Student: The target is an HxlR family transcriptional regulator from Nitrososphaera, and the binder is a nanobody, numbered sequentially along its chain.

Target: MERRVHMSIVLDKSSGGFAGATGIARVLGKKWALLILENISAREAARFDDLKRALEGISSTVLSERLKELEHESLVVKKIYKRPPKIEYKLSDSARELQSIMDEIGRWQVRWKREKNLLKGGEGKMQLL

Starting design: QVQLVESGGGVVQPGRSLRLSCAASGFNLSRFDIGWYRQAPGKQRELVARIDRYTGTTNYADSVKGRFTISRDNSKNTMYLQMNSLKPEDTAVYYCAAELETLVGQTNSYWGQGTQVTVSS

Modelled complex:
């Protein structure tokens, strides 16, 4: 499998992968993390089963682990209700700020893909214009 | 839980207008790419109009450009399709759709049940 394209500075031998970063990239670089945040953001009330269905191919164990990690990092808030019994997940205020940044990346991505397609049609190199 | 419900379909004469509405419940429509599709009898479902969630850019099928306008009202969690200068060829079941294409490329789609639009003399 091809590695994700990102400019990691140095790999930390003790953890491997996206290791060496102590900042948010260690959390967000894990498989499913960004997808979970996007799917929680898309719902008025995100339940575990809703997320599992939306994230095709995720196991219950992995989803549970990612949700716990995101909660630990204060990106997700777990709401527990008793009548009727249910658990809902919501974005924290910090994660909502992060989602705004992700939206900016999305807007850039649309331009980047369009520019890339024009360069292919004109036989130019990606990224030169 | 999550649901899209179309309304506003009907039978109209050629040259008239209709406005379709699609109300969303259970999710925040502003977080999705949104669009209208249609399916005429014996034909495949085709895209009519779409709004990109990141840029707000609209895209229309060539057959409806200049006649149809997609829009949304985030305060009502509702999208619309204004259909002007209707032709018999516009007769179809119209479906609204909300699509979440993530930055890693995974897409989830949610569909309404459809509303019939019939344009006939």
């Amino acid at each position: 499998m091809e590695r994700r394209v990102h400019m990691s500075i140095v790999l930390d031998k003790s953890s491997g992968g996206f290791a060496g970063a102590t900042g948010i990239a260690r959390v967000l670089g894990k498989k499913w993390a960004l997808l979970i945040l996007e799917n929680i953001s898309a719902r008025e009330a995100a339940r575990f089963d809703d997320l599992k269905r939306a994230l095709e191919g995720i196991s219950s164990t992995v989803l549970s682990e990612r949700l716990k990690e995101l909660e630990h990092e204060s990106l997700v808030v777990k709401k527990i209700y008793k009548r009727p019994p249910k658990i809902e997940y919501k974005l924290s205020d910090s994660a909502r700020e992060l989602q705004s940044i992700m939206d900016e990346i999305g807007r850039w991505q649309v331009r980047w893909k369009r520019e890339k397609n024009l360069l292919k049609g004109g036989e130019g190199k990606m990224q030169l214009l | 839980q999550v649901q899209l419900v179309e309304s506003g379909g009907g039978v109209v004469q050629p040259g008239r207008s209709l406005r379709l509405s699609c109300a969303a419940s259970g999710f925040n429509l502003s977080r999705f790419d949104i669009g209208w599709y249609r399916q005429a009898p014996g034909k495949q479902r085709e895209l009519v109009a779409r709004i990109d969630r990141y840029t707000g850019t609209t895209n229309y099928a060539d057959s409806v450009k200049g006649r149809f306008t997609i829009s949304r009202d985030n305060s009502k969690n509702t999208m619309y399709l204004q259909m002007n200068s209707l032709k018999p060829e516009d007769t179809a079941v119209y479906y609204c759709a909300a699509e979440l294409e993530t930055l890693v490329g995974q897409t989830n789609s949610y569909w309404g049940q459809g509303t019939q639009v019939t344009v006939s003399s």

How does the starting design sit?

Tutor: All structures and binding changes here are computed, not measured. The nanobody covers a mostly helical surface. CDR1 makes backbone hydrogen bonds with target Ala42 and Glu44, CDR2 reaches target Glu38 and the helix spanning Asp103 to Val110, and CDR3 lies across target Leu35, Glu38 and Asn39. Each variant is compared with the baseline, the best design so far.

Student: What does Val104 to Asn do in CDR3?

Tutor: Predicted affinity is lower, so Val104 stays. Either side chain rests on target Leu35, but a polar amide probably suits that hydrophobic neighbor less well. Binder Asn28 gains contacts with target Ser41 and Ala42, while binder Gly26, Thr55 and Leu100 lose theirs with target Glu44, Val110 and Asn39, respectively.

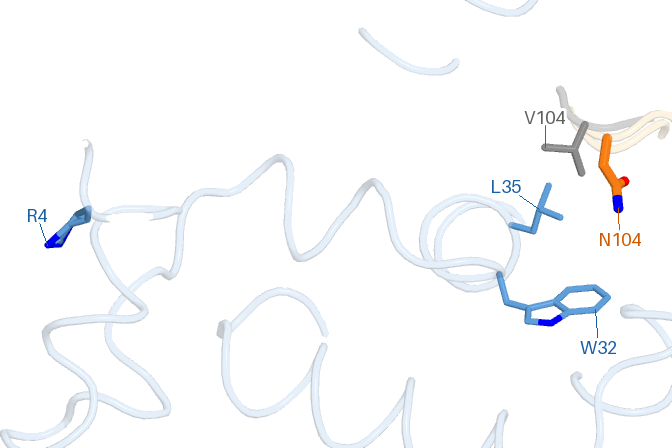
Val104 to Asn, with the old side chain gray, the new one orange, and target Arg4, Trp32 and Leu35 blue. These views use one predicted model apiece and draw its polar contacts as dashes; the description keeps to bonds found in a majority of the models.

Student: And Asp52 to Lys, in CDR2?

Tutor: The calculation disfavors it, and it is dropped. Aspartate only grazes target Val110, and lysine finds no steady partner. Binder Arg53 loses its salt bridge to target Glu38, and binder Asn108 its hydrogen bond to target Ala54. A long, positive neighbor may displace the arginine.

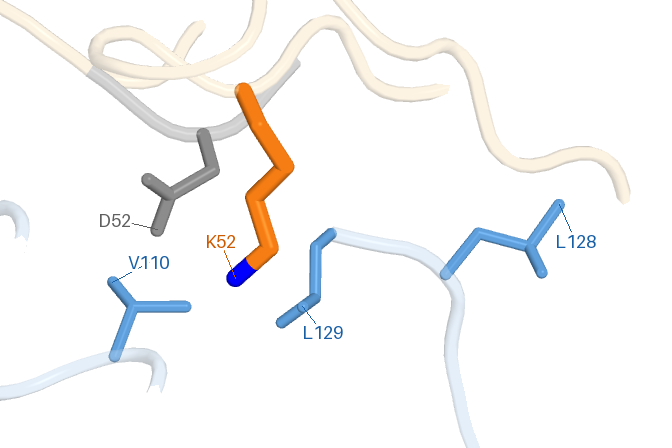
Asp52 to Lys, with target Val110, Leu128 and Leu129.

Student: What about Asn108 to Thr, in CDR3?

Tutor: That variant is inferior by the score, so Asn108 remains. Asparagine lies against target Ala54 and hydrogen bonds to its backbone, whereas threonine merely brushes target Arg43 and Ala54. The shorter, branched side chain probably lacks the reach.

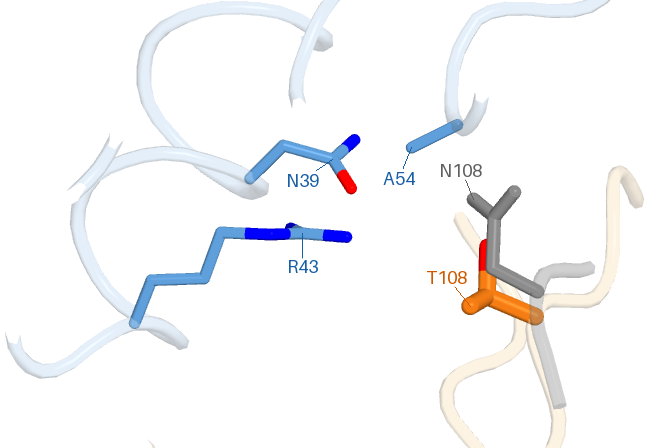
Asn108 to Thr, with target Asn39, Arg43 and Ala54.

Student: How does Val104 to Ala fare?

Tutor: Predicted affinity is about the same, and the baseline stands. Alanine still meets target Leu35, and binder framework residues Leu47 and Arg50 pick up target Leu129. Taken with the asparagine variant, this suggests that staying nonpolar matters more here than size.

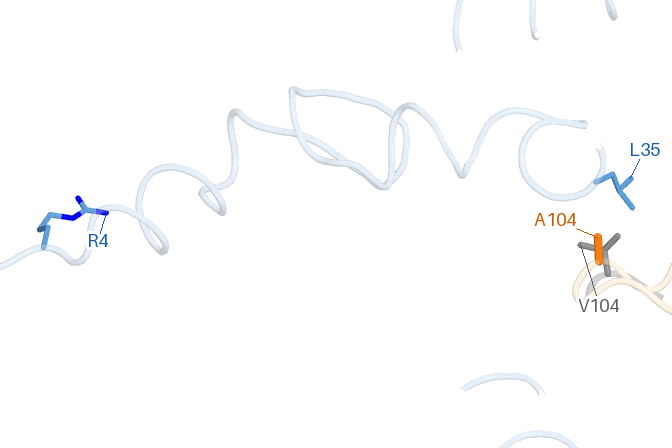
Val104 to Ala, with target Arg4 and Leu35.

Student: What happens with Asp52 to Ser?

Tutor: It is computed to be neutral and is not kept. The faint touch on target Val110 disappears, and apparently neither that nor the negative charge contributes much.

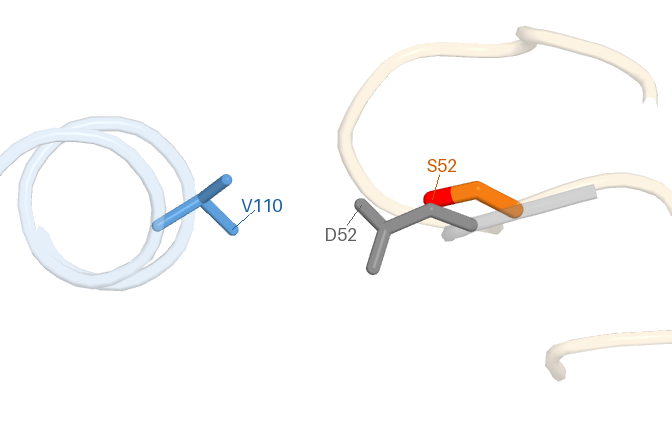
Asp52 to Ser, with target Val110.

Student: And Asp52 to Thr?

Tutor: It roughly ties by the score, leaving Asp52 in place. Like serine, threonine has no lasting target contact. Since both are tolerated, lysine's penalty probably comes from its length or positive charge.

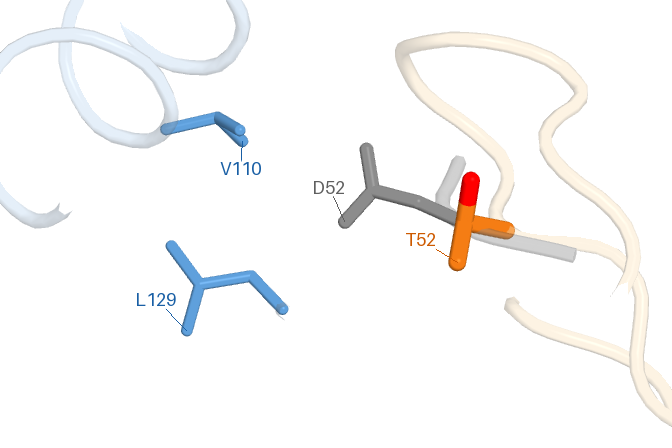
Asp52 to Thr, with target Val110 and Leu129.

Student: What about Tyr54 to Ser, in CDR2?

Tutor: This is predicted to diminish binding greatly, so Tyr54 stays. Its ring lies along the target helix over Asp103, Gly106, Arg107 and Val110. Glycine has no side chain, leaving room that a ring can cover and serine presumably cannot. The variant cannot be placed reliably on the target, so its contacts are unknown.

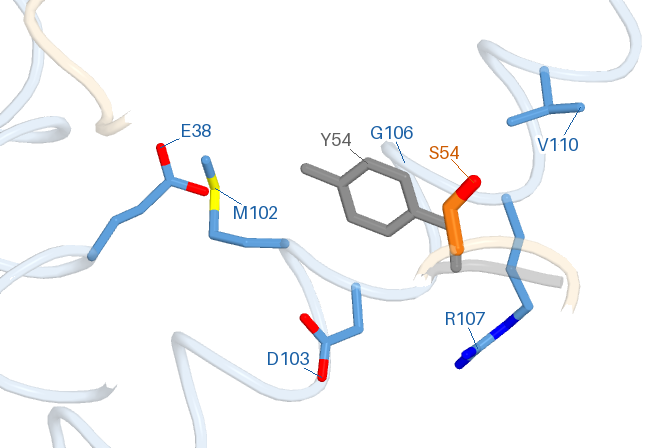
Tyr54 to Ser, overlaid on the baseline's pose, with target Glu38, Met102, Asp103, Gly106, Arg107 and Val110.

Student: What does Asn28 to Ile do in CDR1?

Tutor: Predicted affinity is higher, and this variant becomes the baseline. The backbone hydrogen bond with target Ala42 persists, and isoleucine now nestles against target Ala42, Arg43 and Glu44, where a helix gives way to a loop. Even charged residues offer nonpolar carbon surface, and covering it likely explains the gain.

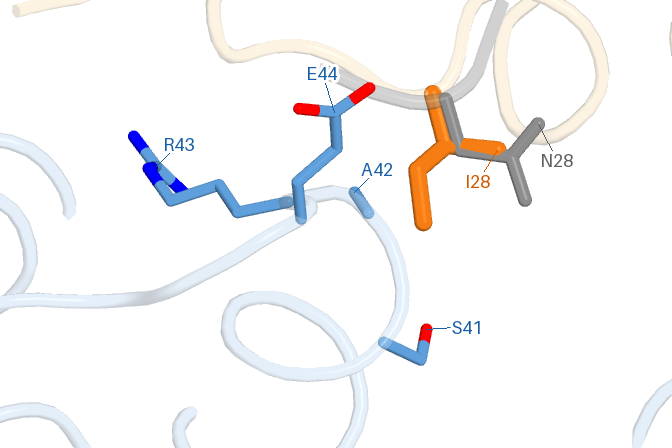
Asn28 to Ile, with target Ser41, Ala42, Arg43 and Glu44.

Student: And Glu99 to Thr, in CDR3?

Tutor: The calculation shows no real preference, so the edit is left out. Neither side chain engages the target steadily, which fits that indifference.

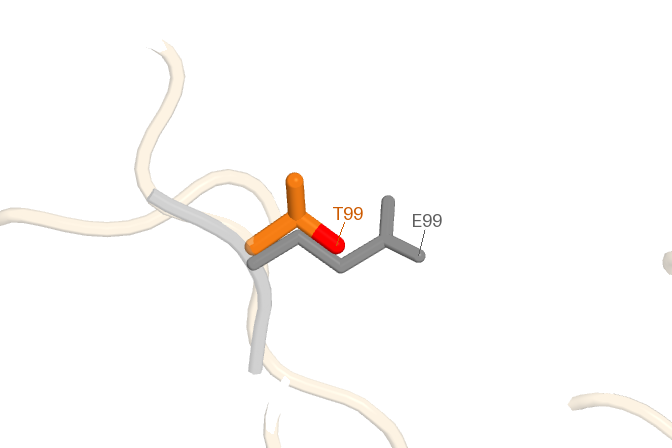
Glu99 to Thr, with no target residue near enough to draw.

Student: How does Val104 to Ala fare alongside Ile28?

Tutor: Predicted binding is again essentially unchanged, and Val104 is retained. Alanine keeps the contact with target Leu35, although binder Gln106 loses its own. Valine's extra methyl groups seem dispensable in both backgrounds.

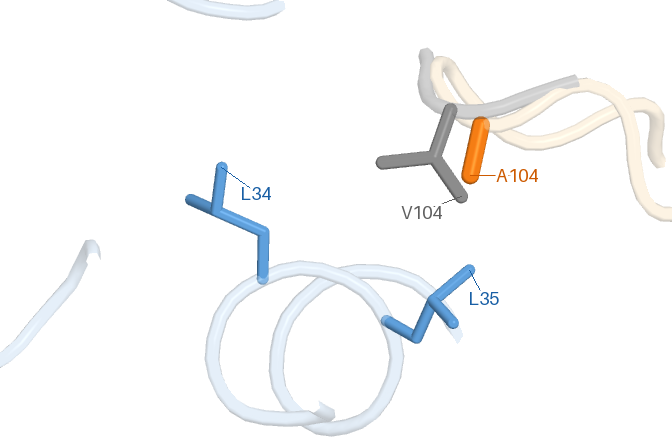
Val104 to Ala, with target Leu34 and Leu35.

Student: What happens with Ile28 to Thr?

Tutor: It is computed to be strongly unfavorable, so Ile28 stays. Threonine preserves the backbone bond to target Ala42 but gives up the packing against target Ala42, Arg43 and Glu44. Both side chains branch near the backbone, so isoleucine's larger nonpolar surface is probably what counts.

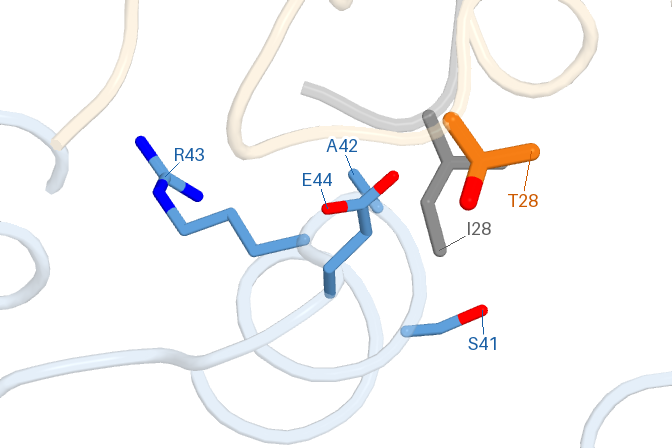
Ile28 to Thr, with target Ser41, Ala42, Arg43 and Glu44.

Student: And Tyr54 to Trp?

Tutor: The two are about level by the score, and tyrosine remains. Tryptophan still covers target Asp103, Gly106 and Val110, though not Arg107. Either aromatic ring seems to supply the broad surface that serine lacks.

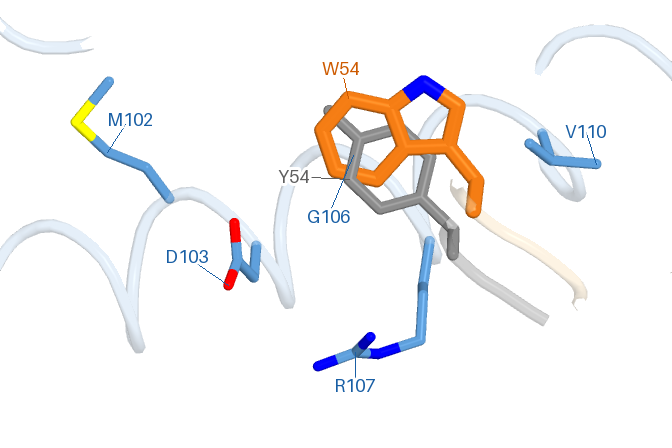
Tyr54 to Trp, with target Met102, Asp103, Gly106, Arg107 and Val110.

Student: What about Glu101 to Asn, in CDR3?

Tutor: It is predicted to boost binding and joins Ile28 in the baseline. Glutamate only skims target Lys113, and asparagine has no steady partner, so direct contacts do not explain the gain. Elsewhere, binder Arg31 gains a salt bridge to target Glu38, while binder Leu100 and Thr107 settle against target Ala42 and Leu35, respectively. In exchange, binder Ile28 parts from target Glu44, binder Gln106 leaves target Leu35, and binder Leu103 loses its backbone hydrogen bond to target Glu38. The benefit may come from the loops resettling.

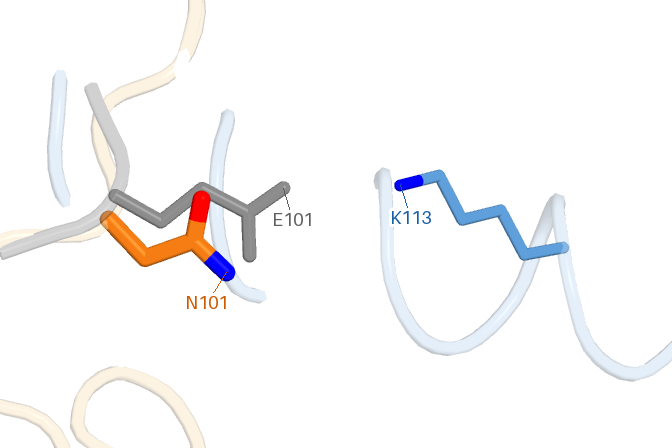
Glu101 to Asn, with target Lys113.

Student: What does Gly26 to His do in CDR1?

Tutor: Predicted affinity hardly moves, so Gly26 stays. The hydrogen bond to target Glu44 joins two backbones and survives the added side chain. Binder Ile28, Gln106 and Asn108 recover contacts with target Glu44, Leu35 and Ala54, respectively, while binder Thr107 leaves target Leu35, with no evident net benefit.

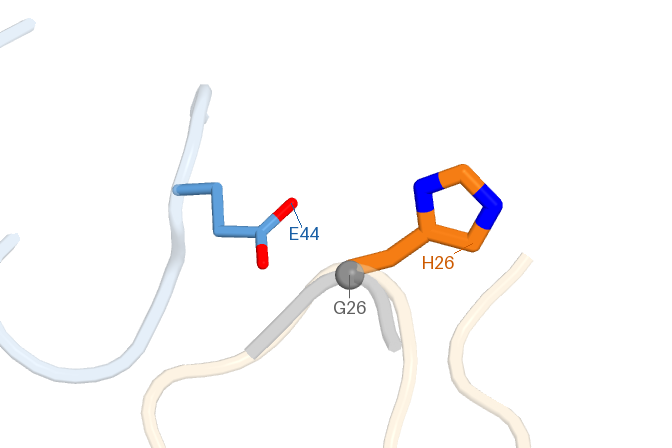
Gly26 to His, with target Glu44.

Student: And Arg53 to Gly, in CDR2?

Tutor: The edit is disfavored by the calculation and discarded. Glycine cannot replace the salt bridge to target Glu38, and binder Arg31 loses its bridge there too. Binder Tyr54 trades target Asp103 for Val110, and binder Thr107 slips off target Leu35. Binder Leu103 regains its backbone bond to target Glu38, apparently too little to replace the charge pairing.

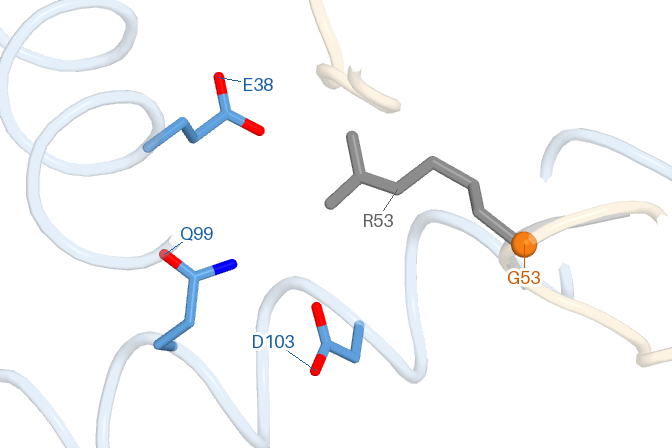
Arg53 to Gly, with target Glu38, Gln99 and Asp103.

Student: Which design is best overall?

Tutor: The one carrying Asn28 to Ile and Glu101 to Asn. Its predicted affinity is far higher than the starting design's, and its interface is modelled with confidence.

Final design: QVQLVESGGGVVQPGRSLRLSCAASGFILSRFDIGWYRQAPGKQRELVARIDRYTGTTNYADSVKGRFTISRDNSKNTMYLQMNSLKPEDTAVYYCAAELNTLVGQTNSYWGQGTQVTVSS

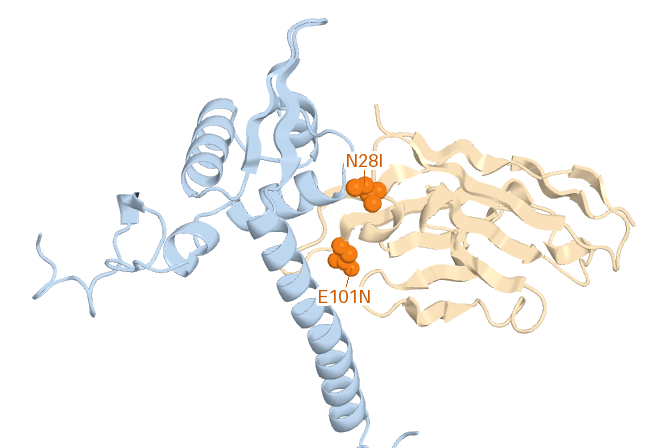
The final complex, with the target pale blue, the binder pale orange, and the changed side chains, Ile28 and Asn101, as orange spheres.

Student: What does this target want from a binder?

Tutor: The predictions favor a sizable nonpolar side chain at binder position 28 against target Ala42 and Arg43, an aromatic ring at binder position 54 over target Gly106, and binder Arg53 paired with target Glu38. In CDR3 they favor Asn108 reaching target Ala54, valine or alanine at 104 beside target Leu35, and asparagine over glutamate at 101, probably for indirect reasons. Binder Arg31 also bridges target Glu38 and Asp103, though no variant tests it.

On the binder, they disfavor small polar residues at 28, serine at 54, glycine at 53, lysine at 52, asparagine at 104 and threonine at 108.